# A nanobody against ribosomal protein uL29

A methionine begins the target chain, offering a flexible, nonpolar side chain at the edge of a largely helical site rich in polar groups. The target is the large ribosomal subunit protein uL29 from a Chloroflexia bacterium, and the binder is a nanobody. Every structure and outcome described here is computed, not measured.

Target sequence: MNATEIRALDDIQLEGQLTALHGEWRDLRFDEAVGKLTTTSRIREIRRSIARIHTIRTERTLDAALQAGEPIRQKRRERSAPSWKGKKR

Starting nanobody: DVQLVESGGGLVQAGGSLRVSCAASGRTFSINAMGWFRQAPGKEREFVAAINLFVGKTYYADSVKGRFTISRDSAKNTVYLQMNSLKPEDTAVYYCAAKRSAVDLNVGRPRDYDYWGQGTQVTVSS

In silico complex, binder last:
Amino acid sequence: MNATEIRALDDIQLEGQLTALHGEWRDLRFDEAVGKLTTTSRIREIRRSIARIHTIRTERTLDAALQAGEPIRQKRRERSAPSWKGKKR
Amino acid sequence: DVQLVESGGGLVQAGGSLRVSCAASGRTFSINAMGWFRQAPGKEREFVAAINLFVGKTYYADSVKGRFTISRDSAKNTVYLQMNSLKPEDTAVYYCAAKRSAVDLNVGRPRDYDYWGQGTQVTVSS
């Protein structure tokens, strides 16, 4: 998914989309485990889409905090951190 | 791996209503969208309606907007197409289809659907 497609979804729809992407990733891992051919490019695109969604959600959270007058923590440095800390398990 | 079974087709008078159902079984957690396509004799299979199962968004062909409604029962892995104000030109075989891809949000292209039902005949008499 590209950023334009992701920005067209609201926060509830983004949660649904994350569930779908994680489900497809799990499905492809199952296919590999039972000997079905799975392309690495498919898994890579799923991971990229998940990362882009998390980036956009963080931007929305920061924008909401700024408009509400909340203090800005050192989130700018954490924006460069990989989304691995938010990886579902 | 995924099986789709349509039901509810039949013969109906013009202006009437009909509901078709599609039950999914097997690895249903791998399905991200379900939709309905139709094919009249001598024509290409055309998009009718679809639902994204995780986002909840519904999509309709212009020819059926306002007359057809797609809905789901997630507890039964079933998708419904309520067809109201039926016309003779709605006569076709109606196919249920399911799509695995979560990355591609396009729902209108038959080639993007991984699983297909056997079809159910809908006939609208004038």

Residues are numbered sequentially along each chain, without an antibody numbering scheme. At the start, the nanobody's CDR1 loop faces target Asp27 and Asp31, while CDR2 lies along the helix from target Gln13 to Ala20. CDR3 spans the site, from target Met1 to Arg42, Glu45 and Ile46. Each variant is made from the baseline, the best design so far, and compared with it. All changes are in the nanobody.

## 1. Asn32Tyr and Phe54Tyr

With Asn32Tyr in CDR1 and Phe54Tyr in CDR2, the nanobody is a better predicted binder. Asn32 only grazes target Ala20, whereas the longer tyrosine rests against target Gln17 and Ala20 and hydrogen-bonds to Gln17. Tyr54 covers the same target residues as phenylalanine: Gly16, Thr19 and Ala20.

In CDR3, Ser101 gains a hydrogen bond to target Glu24 and Val103 a backbone hydrogen bond with target Met1, although Asp104 comes near the like charge of target Glu5. The new contacts suggest a role for Tyr32, but this variant cannot separate the changes. Both enter the baseline.

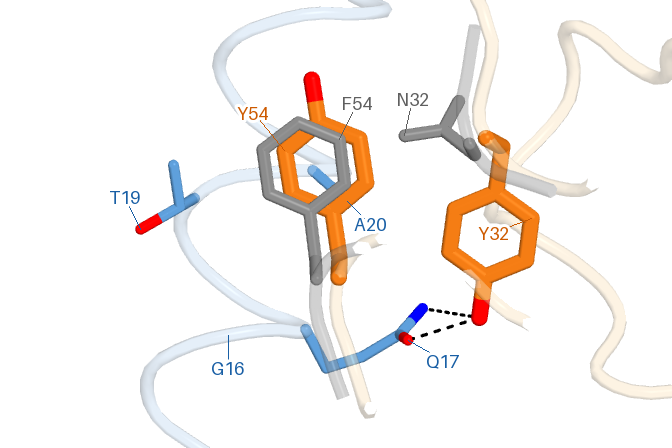
Asn32Tyr and Phe54Tyr beside target Gly16, Gln17, Thr19 and Ala20, with old side chains in gray, new ones in orange and target residues in blue. The close-ups each come from a single predicted structure, whose polar contacts are dashed; the text goes by what most predictions agree on, which may be fewer bonds.

## 2. Leu105Arg

Leu105Arg, in CDR3, is predicted to be strongly deleterious. Leucine nestles against target Met1, Glu5 and Leu9; with arginine, the complex has no reliable predicted arrangement. A salt bridge to Glu5 might seem available, but this patch probably favors a compact hydrocarbon over a long, charged side chain. Leu105 stays.

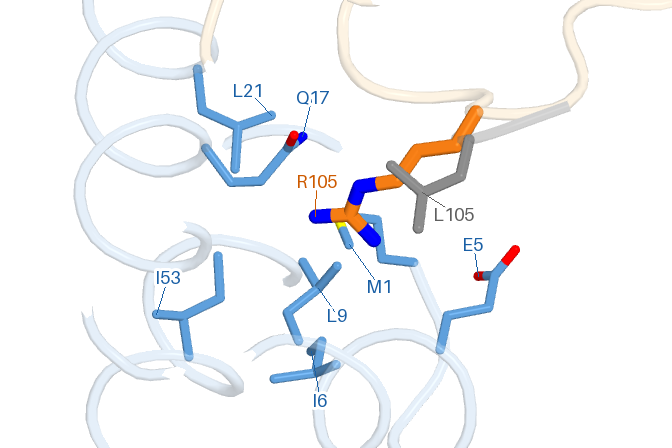
Leu105Arg laid onto the baseline pose, near target Met1, Glu5 and Leu9.

## 3. Tyr54Asn and Lys57Arg

Computed binding goes down with the CDR2 pair Tyr54Asn and Lys57Arg. Asn54 hydrogen-bonds to the backbone of target Gly16 but gives up the ring's contact with target Thr19 and Ala20. Arg57 merely brushes target Leu9 and Gln13, much as lysine brushes Gln13, and the nanobody's Phe29 loses contact with target Asp27. One hydrogen bond may be poor compensation for a broad aromatic surface. Neither change is kept.

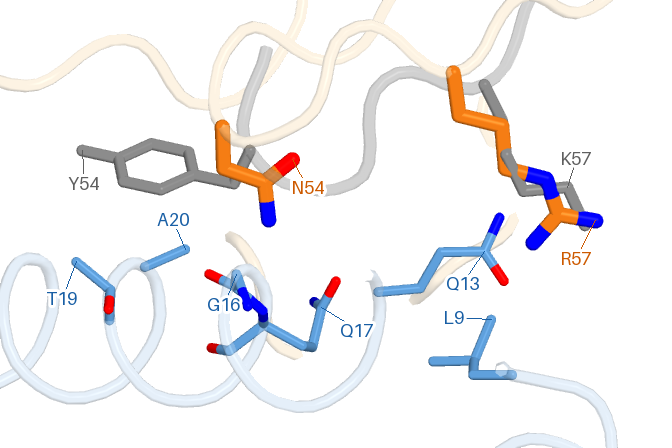
Tyr54Asn and Lys57Arg with target Leu9, Gln13, Gly16, Thr19 and Ala20.

## 4. Tyr54Trp and Ser101Gly

Combining Tyr54Trp with Ser101Gly in CDR3 gives a far poorer predicted binder, with no dependable placement on the target. Tryptophan may be too large for the seat over target Gly16, Thr19 and Ala20. Glycine removes the hydroxyl that bonds to target Glu24 and Arg42, and may loosen the loop. Either could be responsible, and both are discarded.

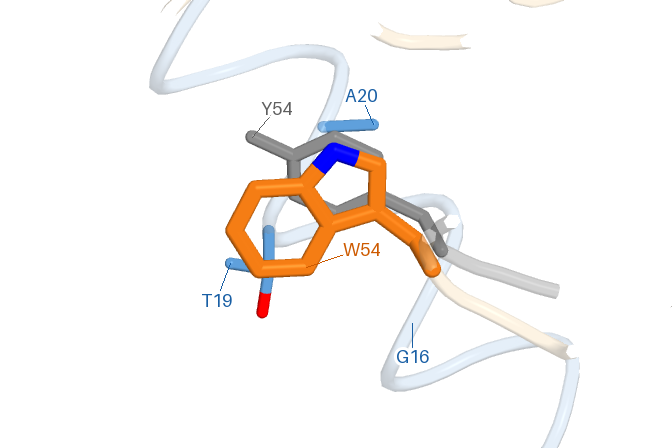
Tyr54Trp laid onto the baseline pose, over target Gly16, Thr19 and Ala20.

## 5. Arg27Asp and Ser101Phe

The variant carrying Arg27Asp in CDR1 and Ser101Phe is predicted to bind much more weakly, and its position is uncertain. The nanobody's Arg27 forms salt bridges with target Asp27 and Asp31, so reversing its charge should turn attraction into repulsion, despite relieving a like-charge approach to target Lys36. Phenylalanine, meanwhile, cannot replace serine's hydrogen bonds. The two costs cannot be separated, and the baseline stands.

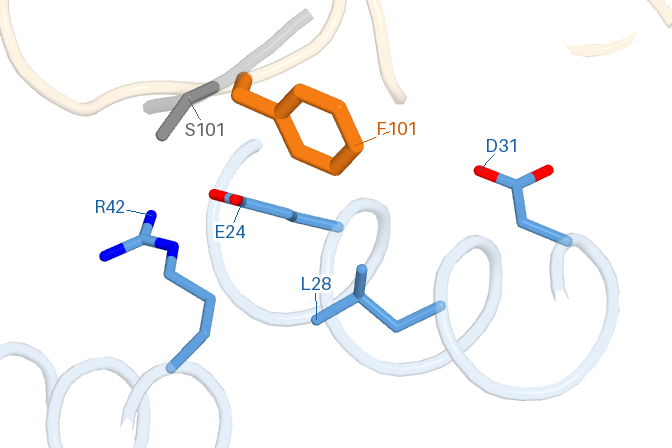
Ser101Phe among target Glu24, Leu28, Asp31 and Arg42.

## 6. Arg100Thr

Computed binding goes up with Arg100Thr in CDR3. Arginine forms a salt bridge with target Asp31, while threonine makes only glancing contact with target Glu24, so the contacts do not explain the gain. Exposed salt bridges can be worth little once a long side chain has shed water and lost mobility, which may apply here. Thr100 is carried forward.

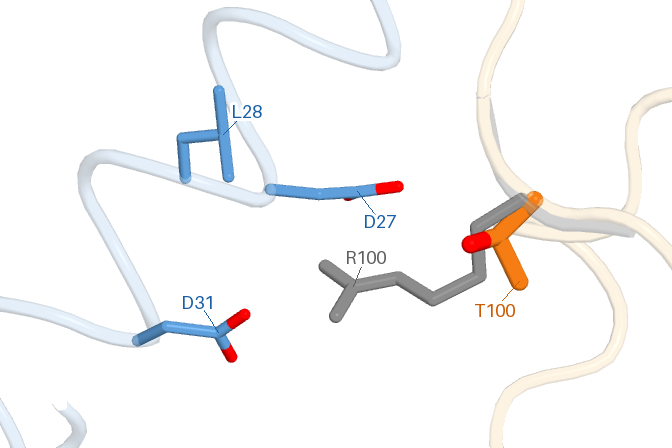
Arg100Thr near target Asp27, Leu28 and Asp31.

## 7. Val103Asn and Leu105Phe

Two CDR3 changes, Val103Asn and Leu105Phe, together make a much poorer predicted binder. Val103 leans on target Glu45 and shares a backbone hydrogen bond with target Met1. Leu105 fits against target Met1, Glu5 and Leu9, with its backbone bonded to Glu5. The variant finds no convincing fit, perhaps because asparagine is too polar, phenylalanine too bulky, or both. Neither is retained.

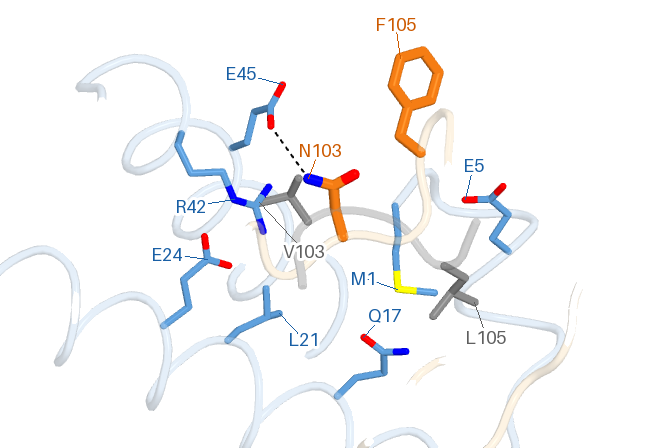
Val103Asn and Leu105Phe with target Met1, Glu5, Leu21 and Glu45.

## 8. Ala102Lys

With Ala102Lys in CDR3, the nanobody is predicted to bind far worse. Alanine sits against target Ala20 and Leu21, close enough for its backbone to hydrogen-bond to target Gln17 and Glu24. The lysine variant cannot be placed reliably. There is probably no room for a long side chain, even one complementary in charge to Glu24. Ala102 remains.

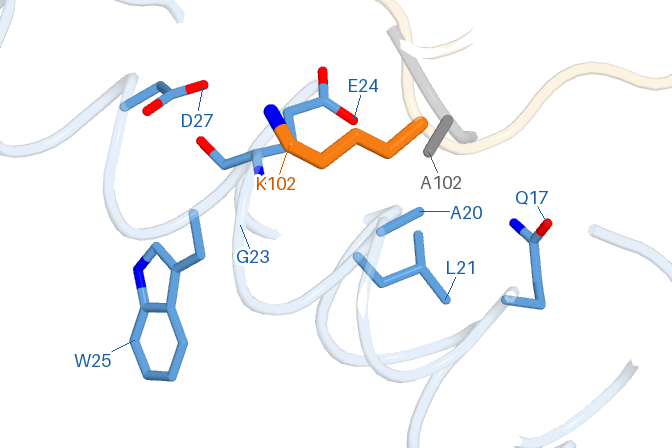
Ala102Lys laid onto the baseline pose, among target Gln17, Ala20, Leu21 and Glu24.

## 9. Lys57Arg and Arg111Lys

Lys57Arg, paired with Arg111Lys in CDR3, yields a variant predicted to bind more tightly. Lysine only skims target Leu9 and Gln13. Arginine lies against Leu9 and hydrogen-bonds to both Gln13 and the backbone of target Ala8, a role suited to its several hydrogen-bond donors. Position 111 has no steady target contact with either residue.

Arg57 is the likelier contributor, though it is not isolated. It lacks these bonds alongside Asn54 in variant 3, so its value may depend on its surroundings. Both changes join the baseline.

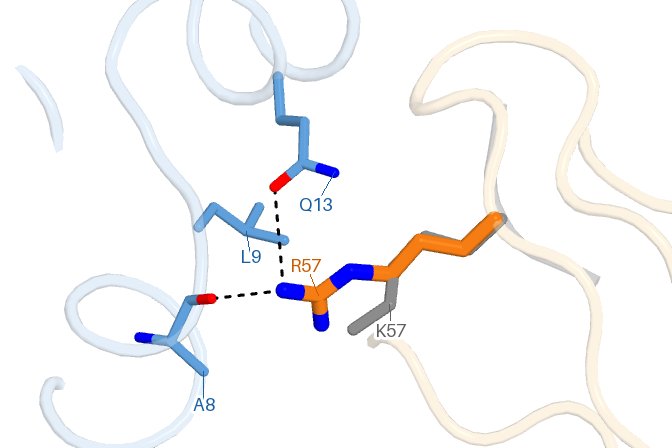
Lys57Arg beside target Ala8, Leu9 and Gln13.

## 10. Tyr54Ile

Computed binding falls sharply with Tyr54Ile, and no trustworthy arrangement emerges. Tyrosine covers target Gly16, Thr19 and Ala20, whose small size leaves a shallow surface on the helix. A flat ring can plausibly lie there in a way that branched isoleucine cannot, so hydrophobicity alone seems insufficient. Tyr54 is kept.

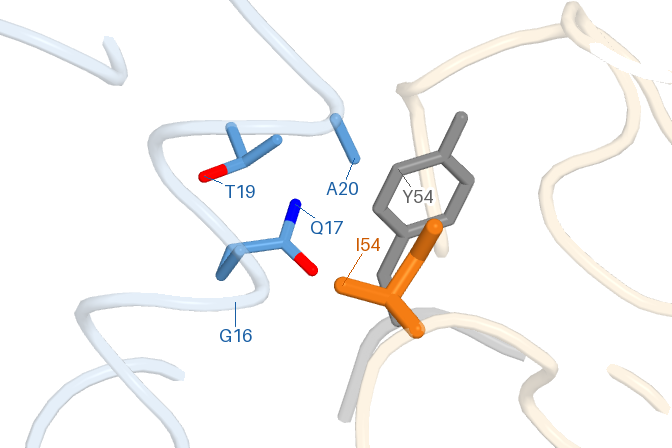
Tyr54Ile laid onto the baseline pose, beside target Gly16, Gln17, Thr19 and Ala20.

## 11. Ser30His and Ser101Met

Ser30His in CDR1 together with Ser101Met is predicted to be highly deleterious, leaving the binding geometry unresolved. Ser30 has only marginal contact with target Asp27, while Ser101 hydrogen-bonds to target Glu24. Methionine removes that hydroxyl and adds bulk, making it a plausible cause, but histidine could also crowd the interface. Both serines stay.

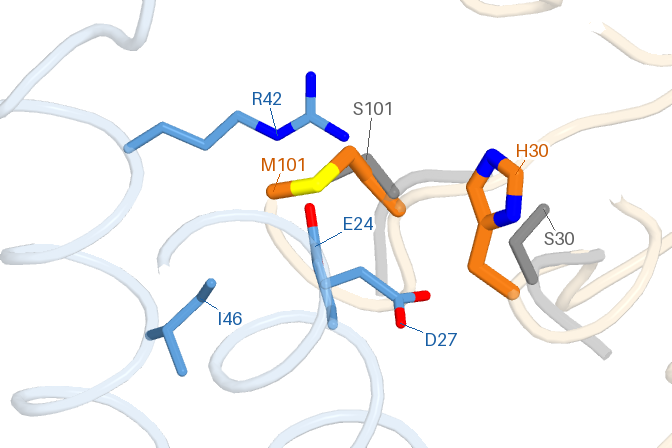
Ser30His and Ser101Met laid onto the baseline pose, with target Glu24, Asp27, Arg42 and Ile46.

## 12. Tyr54His and Asn106Tyr

The nanobody is predicted to bind worse with Tyr54His and the CDR3 change Asn106Tyr. Histidine retains contact with target Ala20 but loses target Gly16 and Thr19. At position 106, both residues just graze target Glu5. The reduced coverage by the smaller, more polar ring is the more evident explanation. The baseline is unchanged.

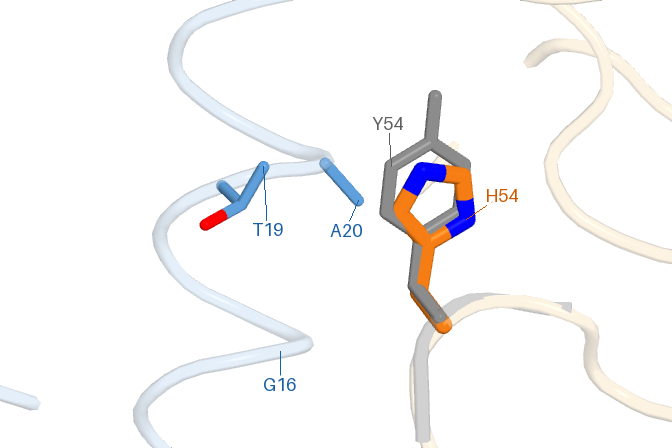
Tyr54His over target Gly16, Thr19 and Ala20.

## 13. Asp104Asn and Leu105Asp

Asp104Asn with Leu105Asp, neighbors in CDR3, sends computed binding steeply down, and the complex is poorly defined. The first change removes a negative charge near target Glu5. The second introduces one where leucine meets target Met1, Glu5 and Leu9. Losing that nonpolar contact probably outweighs any electrostatic relief, consistent with variant 2. Neither change is adopted.

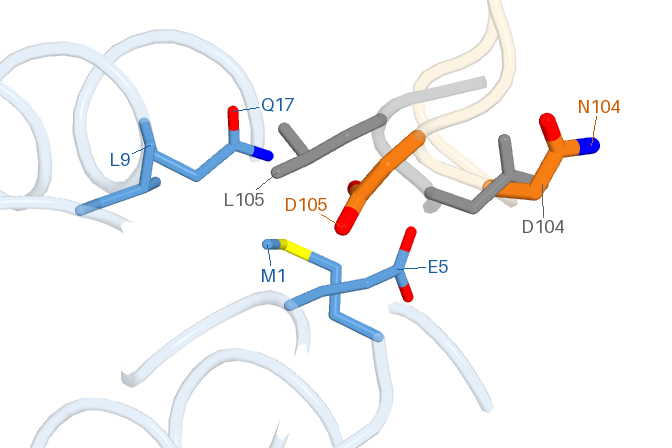
Asp104Asn and Leu105Asp laid onto the baseline pose, near target Met1, Glu5 and Leu9.

## 14. Tyr32Asn

Tyr32Asn, a return to the starting residue, makes a far poorer predicted binder. The hydrogen bond to target Gln17 and the close fit against target Gln17 and Ala20 give way to a faint contact with Ala20. This variant isolates one change from variant 1 and shows that Tyr32 matters in the present baseline, probably because asparagine is too short to span the gap. Tyrosine stays.

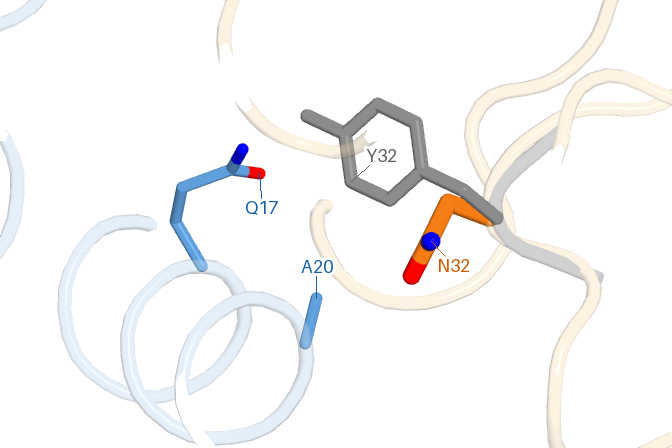
Tyr32Asn facing target Gln17 and Ala20.

## 15. Val103Ser and Leu105Thr

Val103Ser plus Leu105Thr is predicted to weaken binding greatly, with no credible position for the nanobody. Both changes substitute smaller, hydroxyl-bearing side chains for the hydrocarbons that meet target Glu45 and target Met1, Glu5 and Leu9. Backbone hydrogen bonds remain chemically possible, but they may need the side chains to hold the loop in place. The pair is dropped.

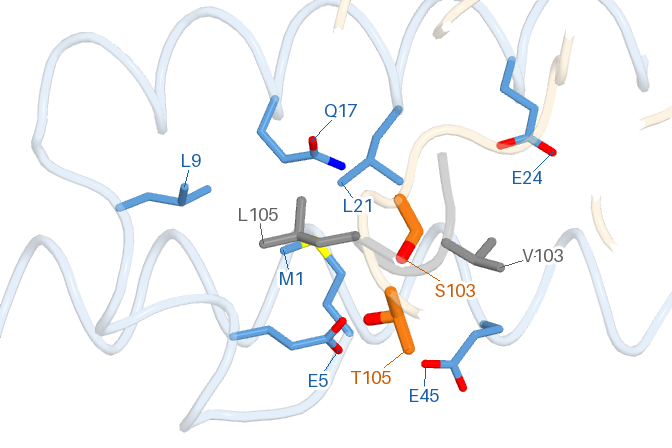
Val103Ser and Leu105Thr laid onto the baseline pose, with target Met1, Glu5, Leu9 and Glu45.

## 16. Ala102Ser

Ala102Ser is predicted to be roughly neutral. Serine preserves the backbone bonds to target Gln17 and Glu24 and the contact with target Ala20, and adds a hydrogen bond to Glu24. However, contact with target Leu21 disappears, as does the bond from the nanobody's Ser101 to Glu24. The gains and losses appear to cancel. A small polar residue is tolerated, but the baseline keeps alanine.

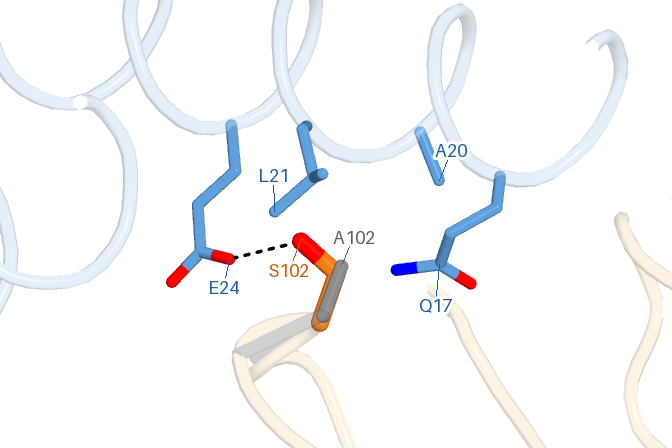
Ala102Ser among target Gln17, Ala20, Leu21 and Glu24.

## 17. Tyr54His and Asp104Ser

Tyr54His combined with Asp104Ser is predicted to bind much worse. Histidine again reaches only target Ala20, and the nanobody's Val55 loses contact with target Leu9. Ser104 removes the like charge near target Glu5 but touches Glu5 and target Met1 only lightly. The loss exceeds that of variant 12, so either Asp104Ser carries its own cost or Asn106Tyr softens the earlier one; the contacts do not settle which. The baseline holds.

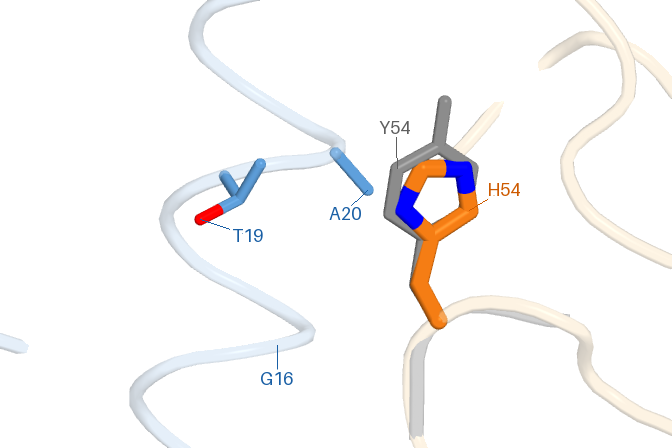
Tyr54His against target Gly16, Thr19 and Ala20.

## 18. Val103Lys

Computed binding drops a long way with Val103Lys, and no reliable complex is obtained. Valine rests against target Glu45 while its backbone bonds to target Met1. Lysine could in principle pair with Glu45, but a compact, nonpolar side chain appears to suit this space better, in keeping with variants 7 and 15. Val103 is retained.

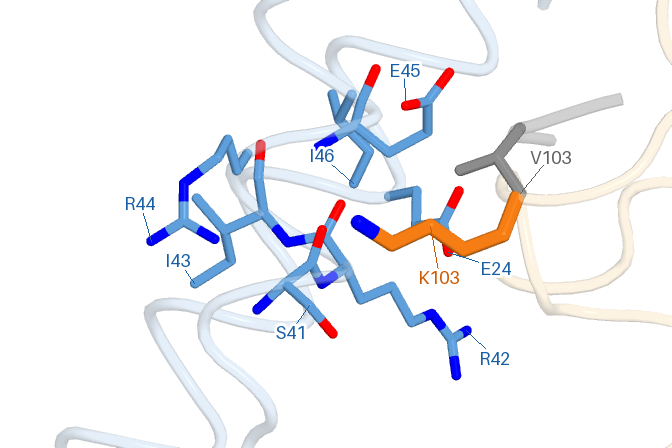
Val103Lys laid onto the baseline pose, near target Glu24, Arg42, Glu45 and Ile46.

## What the target wants from a binder

The best design is variant 9, carrying Asn32Tyr, Phe54Tyr, Lys57Arg, Arg100Thr and Arg111Lys. It is a far better predicted binder than the starting nanobody, although its modelled interface is only moderately certain.

Final nanobody: DVQLVESGGGLVQAGGSLRVSCAASGRTFSIYAMGWFRQAPGKEREFVAAINLYVGRTYYADSVKGRFTISRDSAKNTVYLQMNSLKPEDTAVYYCAAKTSAVDLNVGRPKDYDYWGQGTQVTVSS

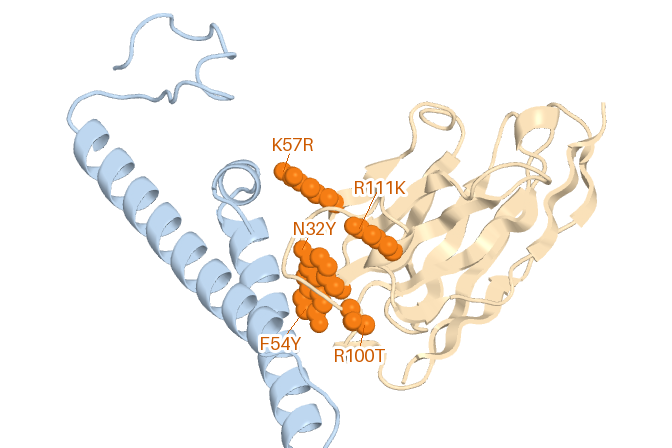
The final complex, with the target in pale blue, the nanobody in pale orange and side chains that differ from the start as orange spheres.

The predictions favor two aromatic residues along the target helix: Tyr32, bonding to target Gln17, and a six-membered ring at position 54, covering target Gly16, Thr19 and Ala20. Nearby, Arg57 can bond to target Ala8 and Gln13.

In CDR3, they favor a small residue at 102, alanine or serine, whose backbone can reach target Gln17 and Glu24. Compact hydrocarbons suit the positions beyond it, with Val103 against target Glu45 and Leu105 against target Met1, Glu5 and Leu9. Ser101, facing target Glu24, and Arg27, paired with target Asp31, also seem worth preserving, though neither is tested alone.

The predictions disfavor shrinking Tyr32, removing the ring at 54, and placing long, charged side chains at 102, 103 or 105, even beside a target glutamate. Threonine is preferred at 100 despite the loss of a salt bridge. On this surface, computed binding appears to follow close fit more than the pairing of opposite charges.